# Interface swaps in a minibinder against an NTP pyrophosphohydrolase-like domain

The target was an NTP pyrophosphohydrolase-like domain.

Target sequence: MNLIELQNKIHQQNISKGWWDNPRSFSTFTNLGVSEISEAVEADRKGLMDDKLEHYKGVPVESADGGIRTMDVLSSLGNETFDPSQRVVDIINAKGKDLDFLMALSTWCMSKAWEEMELLGNKGVAMQHLRDALFVLFEIMYMFNHNPIDLMLEKHSFNAVRPDHKRENREKEGGKKY

Starting binder: MSENEKFVEELMEHFKKKYSKEWEQIDEKQKKQYKKILRQAVKEAAKRPDLSREEAFKKLDDRFVHFLRMLGLNPKN

The predicted pose of the binder on its target:
Amino acid sequence: MNLIELQNKIHQQNISKGWWDNPRSFSTFTNLGVSEISEAVEADRKGLMDDKLEHYKGVPVESADGGIRTMDVLSSLGNETFDPSQRVVDIINAKGKDLDFLMALSTWCMSKAWEEMELLGNKGVAMQHLRDALFVLFEIMYMFNHNPIDLMLEKHSFNAVRPDHKRENREKEGGKKY
Amino acid sequence: MSENEKFVEELMEHFKKKYSKEWEQIDEKQKKQYKKILRQAVKEAAKRPDLSREEAFKKLDDRFVHFLRMLGLNPKN
């Protein structure tokens, strides 16, 4: 499955589950992306396996969740490419591939996307920062010997049947609001 | 052909040879799109007089590896 097909599959499923029924701010999307990266940090600190994909370490699975959220937003913005910027490629090449550095870099890319969209109104530049965030999340998944497209697809397929992502369960008391 | 376009063509032939397995998995639309990206990257590298042609070649080869990795193609060379 190519990356555009995966992006469209993710976005269409989230539409069908009602995640796009109401307007959400770009700030909400970047918060959710950063929350997944924060979960990766927690998994690293505690040596956690994933709660749901129990044969996998938590870090790459949380990175895949971050990637899924990022692709959903990119699809909503009409994204058609995934080429990383030379800037982020240069940063990784100069600094190396420490896990803590990559997790911080992905958060920084999310924050840059937020700045460009919310403070500066530069949609195209914000989209490039989202592509860069996805690129860094891919590098994390590769560090754990996962093919990122395969891992994201596996996690996305699991999410398709999760009770807490179903429309009827979200609308119940204690369900996820966004 | 300009020096920049000559460099772009040299890089594209290099990618095809060095990453032949991955190259065959990239469709022609993706190759054309990447060539546009590469033209801009070569133009930006040409603005750096402190960057030798050899250094630029290495950076752009590495950038292509990262492009492949974004496609789920992980060259092990």

Every structure and outcome described here was predicted by computation rather than measured.

## 1. Binder position 62

Swapping D to N at position 62 gave a variant superior to the starting design by the score. Both side chains, on the binder's fourth helix, hydrogen-bonded to target N93. The amide may have helped by keeping that bond while removing a negative charge near target D90. This variant became the baseline.

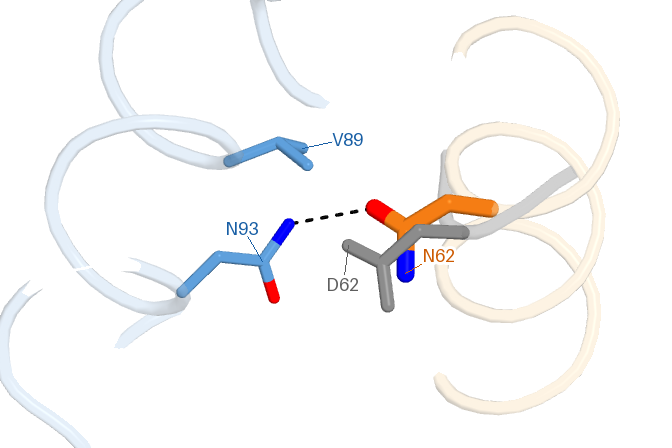
D to N at position 62 beside target V89 and N93, with the old side chain gray, the new one orange and target residues blue. Each close-up shows one of several predicted models, with close polar atoms joined by dashes; only those that persist from model to model count as bonds in the text.

## 2. Binder positions 66, 69 and 72

Together, H to L at position 66, R to Y at position 69 and G to F at position 72 were far inferior to the baseline by the score. Binder H66 had rested against target V89 and F135, R69 had formed a salt bridge with target E139, and loop residue G72 had made a backbone hydrogen bond to target N147. The variant could not be placed reliably, so its new contacts were unknown.

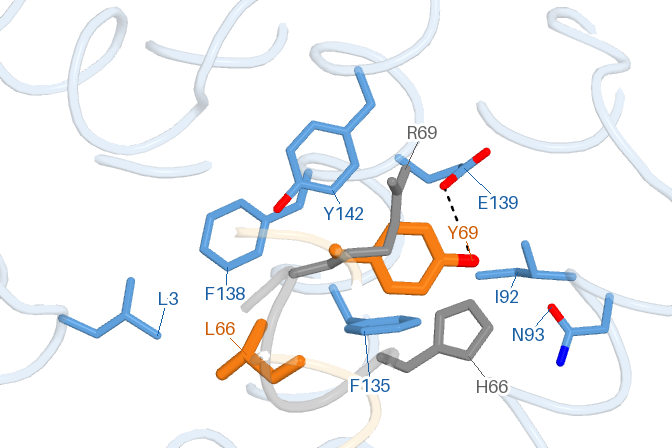
R to Y at position 69 and H to L at position 66, near target F135, E139 and Y142.

## 3. Binder positions 59, 62 and 70

This variant combined K to E at position 59, N to P at position 62 and M to F at position 70, and was far inferior by the score. No dependable complex was predicted. Possible causes included reversing the charge that paired with target D90, straining helix 4 with proline, and crowding the hydrophobic patch of target L3, L134, F135 and F138, where methionine had sat.

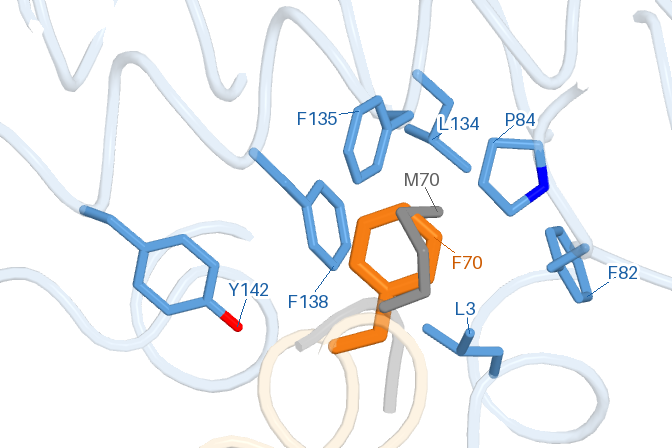
M to F at position 70 among target L3, L134, F135 and F138.

## 4. Binder positions 63, 70 and 71

R to I at position 63, M to I at position 70 and L to Y at position 71 left the design much inferior by the score. Binder R63 had formed a salt bridge with target D83, which isoleucine cannot do, while binder L71 had only grazed target I149. The variant's position on the target was uncertain, and no single swap could be blamed.

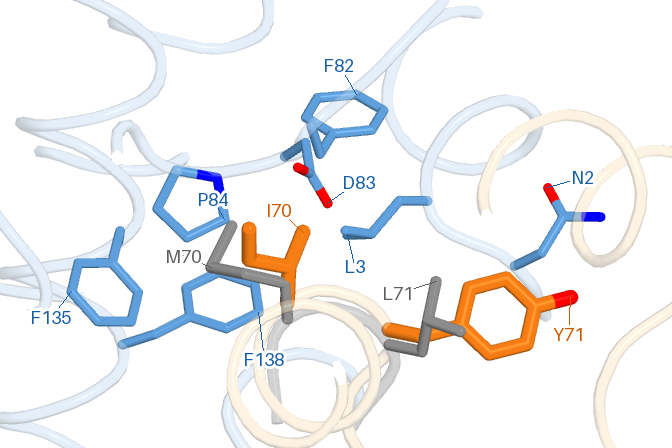
M to I at position 70 and L to Y at position 71, overlaid on the baseline pose near target L3, F82 and F138.

## 5. Binder positions 62, 63 and 72

With N to F at position 62, R to W at position 63 and G to F at position 72, the variant was far inferior by the score. Bulky aromatics replaced the binder's partners for target N93, D83 and N147, and no convincing binding mode emerged. These polar target residues plausibly offered the rings little in return.

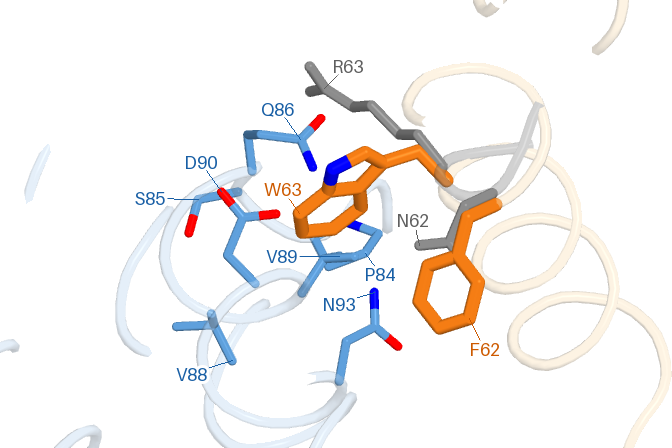
R to W at position 63 and N to F at position 62, overlaid on the baseline pose near target Q86, V89 and N93.

## 6. Binder positions 67, 69 and 73

The swaps were F to W at position 67, R to I at position 69 and L to Y at position 73. By the score, the result was greatly inferior. Binder F67 and L73 had only brushed target D83 and Y142, respectively, whereas binder R69 had engaged both target E139 and Y142. Losing arginine may have mattered, but the new arrangement was too uncertain to tell.

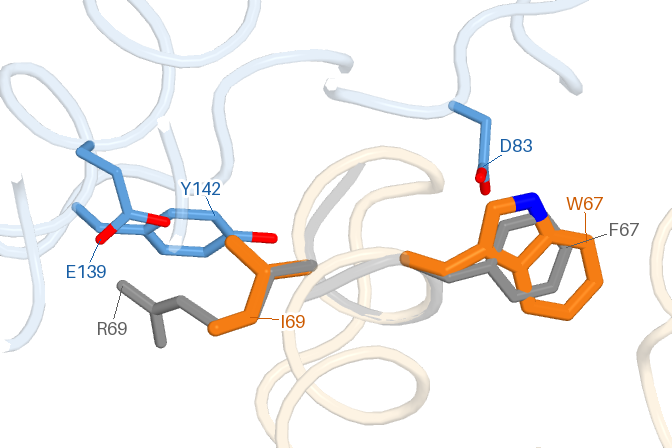
R to I at position 69 and F to W at position 67, overlaid on the baseline pose near target D83, E139 and Y142.

## 7. Binder positions 37, 63 and 70

I to V at position 37, R to M at position 63 and M to Q at position 70 proved far inferior by the score. Binder I37, on helix 3, had leaned on target D83, the salt-bridge partner of binder R63. The swaps removed that positive charge and offered the hydrophobic patch a polar amide. Either might explain why no reliable pose was found.

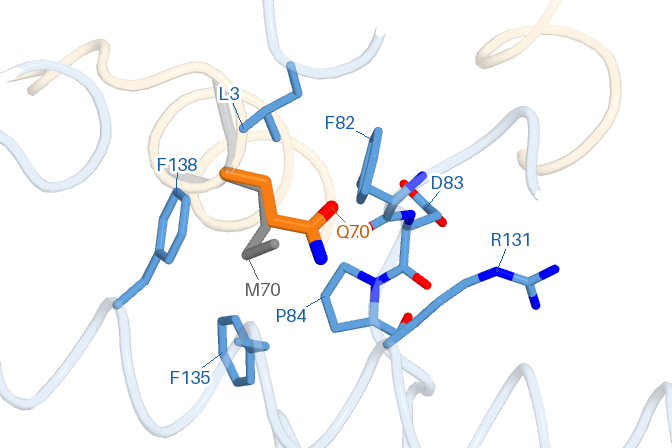
M to Q at position 70, overlaid on the baseline pose near target L3, F135 and F138.

## 8. Binder positions 62, 66 and 72

Combining N to H at position 62, H to R at position 66 and G to Q at position 72 made the design much inferior by the score. The old residues had contacted target N93, V89, F135 and N147, but the new contacts could not be established. Each replacement was larger, so crowding was one possible cause.

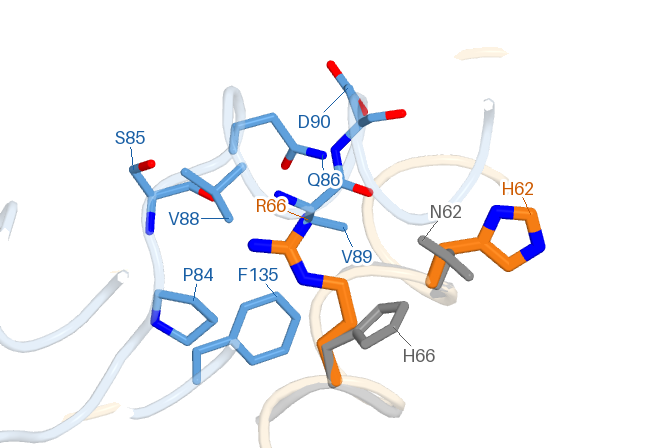
H to R at position 66 and N to H at position 62, overlaid on the baseline pose near target V89, D90 and F135.

## 9. Binder positions 59, 69 and 70

The variant carrying K to A at position 59, R to A at position 69 and M to V at position 70 was inferior by the score. Alanines could not keep the salt bridges to target D90 and E139, and valine had less reach toward the hydrophobic patch. These losses probably contributed, though no trustworthy complex was available to check.

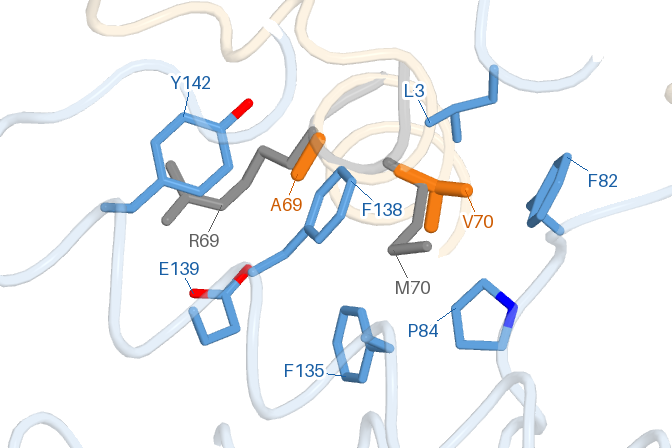
M to V at position 70 and R to A at position 69, overlaid on the baseline pose near target F135, E139 and Y142.

## 10. Binder position 74

N to D at position 74 was about level with the baseline by the score. Either loop residue lay against target Y142, suggesting that this contact tolerated a negative charge. Elsewhere, binder R63 gained a hydrogen bond to the backbone of target P84. The baseline stayed unchanged.

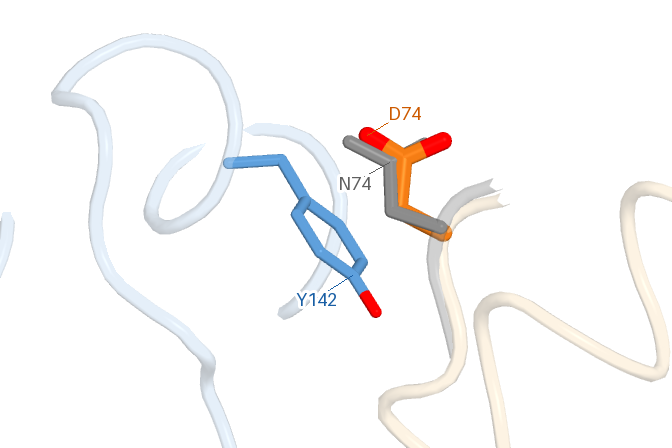
N to D at position 74 beside target Y142.

## 11. Binder position 63

On its own, R to L at position 63 was far inferior by the score. Arginine had paired with target D83 and lain against target Q86, while the leucine variant had no well-defined placement. As with isoleucine, tryptophan and methionine earlier, the missing positive charge offered a likely explanation.

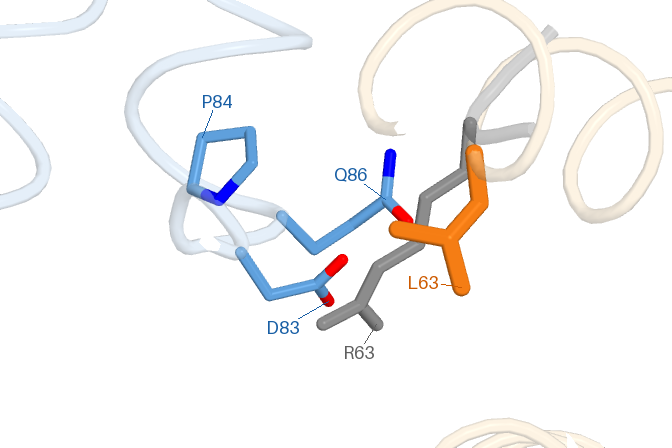
R to L at position 63, overlaid on the baseline pose near target D83, P84 and Q86.

## 12. Binder position 59

Swapping K to F at position 59 produced a variant greatly inferior by the score. Lysine had formed a salt bridge with target D90, and an uncharged ring presumably could not stand in for it. The new contacts remained unresolved.

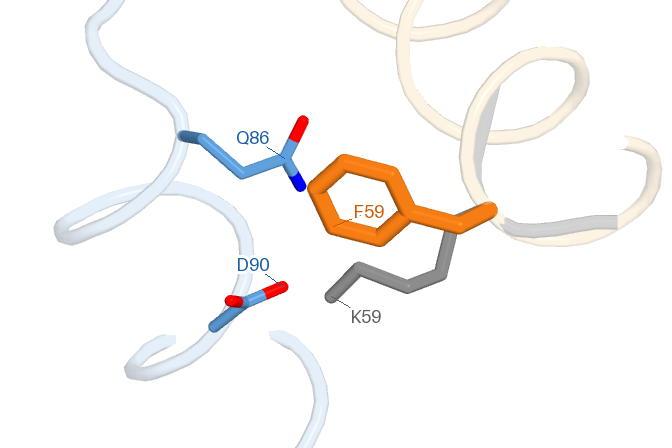
K to F at position 59, overlaid on the baseline pose near target Q86 and D90.

## 13. Binder position 59

K to E at position 59 was far inferior by the score. No credible pose resulted, perhaps because attraction to target D90 turned into repulsion. This swap alone could therefore have accounted for the decline in variant 3.

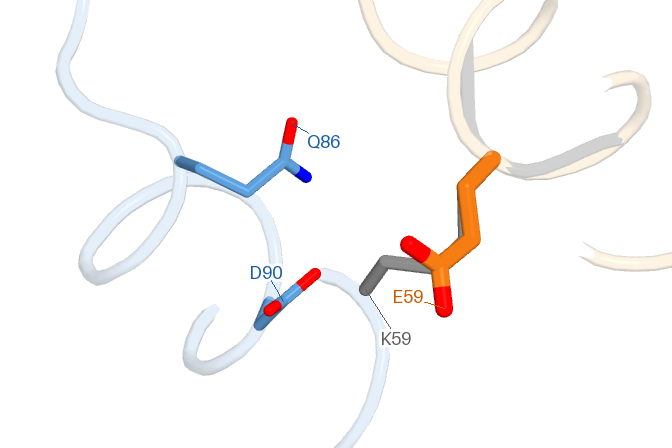
K to E at position 59, overlaid on the baseline pose near target Q86 and D90.

## 14. Binder positions 66, 74 and 76

Together, H to G at position 66, N to D at position 74 and K to E at position 76 were far superior by the score, and all three entered the baseline. Histidine had rested against target V89 and F135, whereas glycine only skimmed target P84 and F135. Binder D74 kept the contact with target Y142, and loop position 76 had no consistent target contact before or after.

Binder K59 gained a backbone hydrogen bond to target Q86. Binder R63 gained one to the backbone of target P84, along with contact against target S85. In exchange, binder N62 lost its hydrogen bond to target N93, and binder M70 lost contact with target F138.

Removing the histidine side chain may have let helix 4 settle differently, and the added negative charge may also have contributed. The swap at position 74 had made little difference alone, and the other two were never isolated, so the gain belonged to the combination.

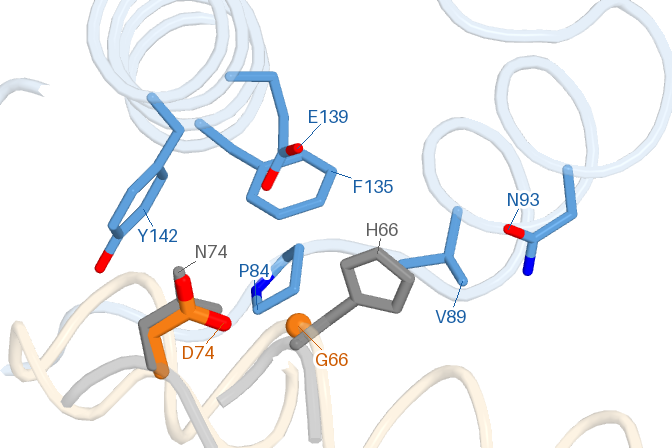
H to G at position 66 and N to D at position 74, near target P84, V89, F135 and Y142.

## 15. Binder position 69

R to Y at position 69 was far inferior to the new baseline by the score. Despite lying near the like charge of target K97, arginine had bridged to target E139 and met target Y142 through packing and a backbone hydrogen bond. The tyrosine variant could not be positioned with confidence, which suggested that the salt bridge outweighed any repulsion.

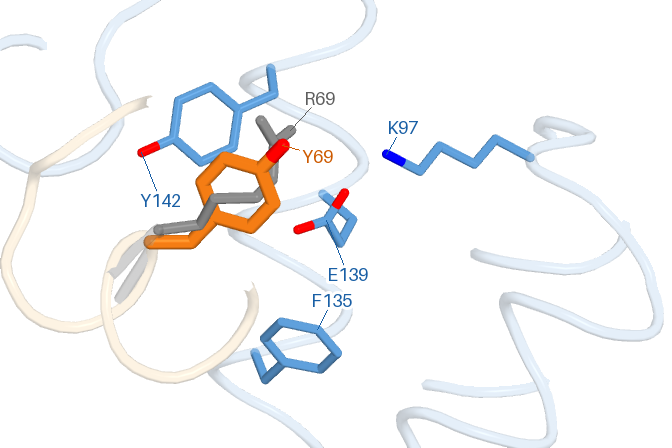
R to Y at position 69, overlaid on the baseline pose near target K97, E139 and Y142.

## 16. Binder position 63

With R to H at position 63, the design was much inferior by the score. Arginine had reached target D83, P84, S85 and Q86, while the variant lacked a dependable pose. Histidine, being shorter and mostly neutral, probably could not supply both the salt bridge and the hydrogen bond to the target backbone.

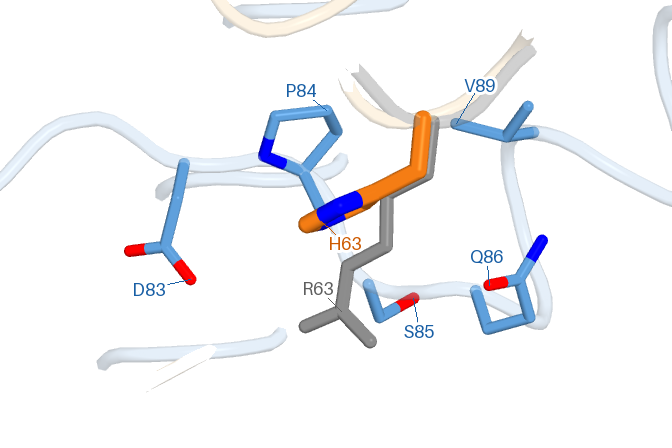
R to H at position 63, overlaid on the baseline pose near target D83, P84, S85 and Q86.

## Final design and what the predictions favored

Variant 14 was the best design, far superior to the start by the score and with a confidently predicted interface. It carried D to N at position 62, H to G at position 66, N to D at position 74 and K to E at position 76.

Final binder: MSENEKFVEELMEHFKKKYSKEWEQIDEKQKKQYKKILRQAVKEAAKRPDLSREEAFKKLDNRFVGFLRMLGLDPEN

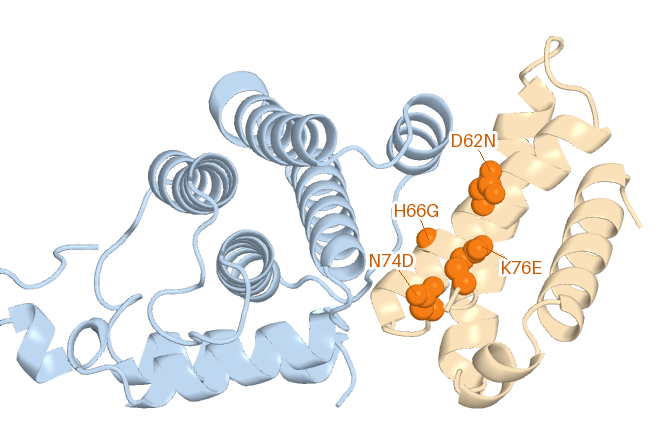
The final complex, with the target pale blue, the binder pale orange and side chains that differ from the start as orange spheres.

The predictions favored an interface carried by helix 4, with long, positive side chains facing the target's acids: binder K59, R63 and R69 opposite target D90, D83 and E139, respectively. Every single swap at these positions was very costly. Flexible, hydrophobic binder M70 appeared to suit target F82, P84, L134 and F135, and binder G72 offered its backbone to target N147, although neither was changed alone.

The predictions also preferred asparagine to aspartate at binder position 62, accepted either at 74, and favored glycine at 66 in combination with binder D74 and E76. They argued against neutralizing or reversing the three positive charges, and against groups of swaps that put bulky hydrophobic side chains in place of polar contacts.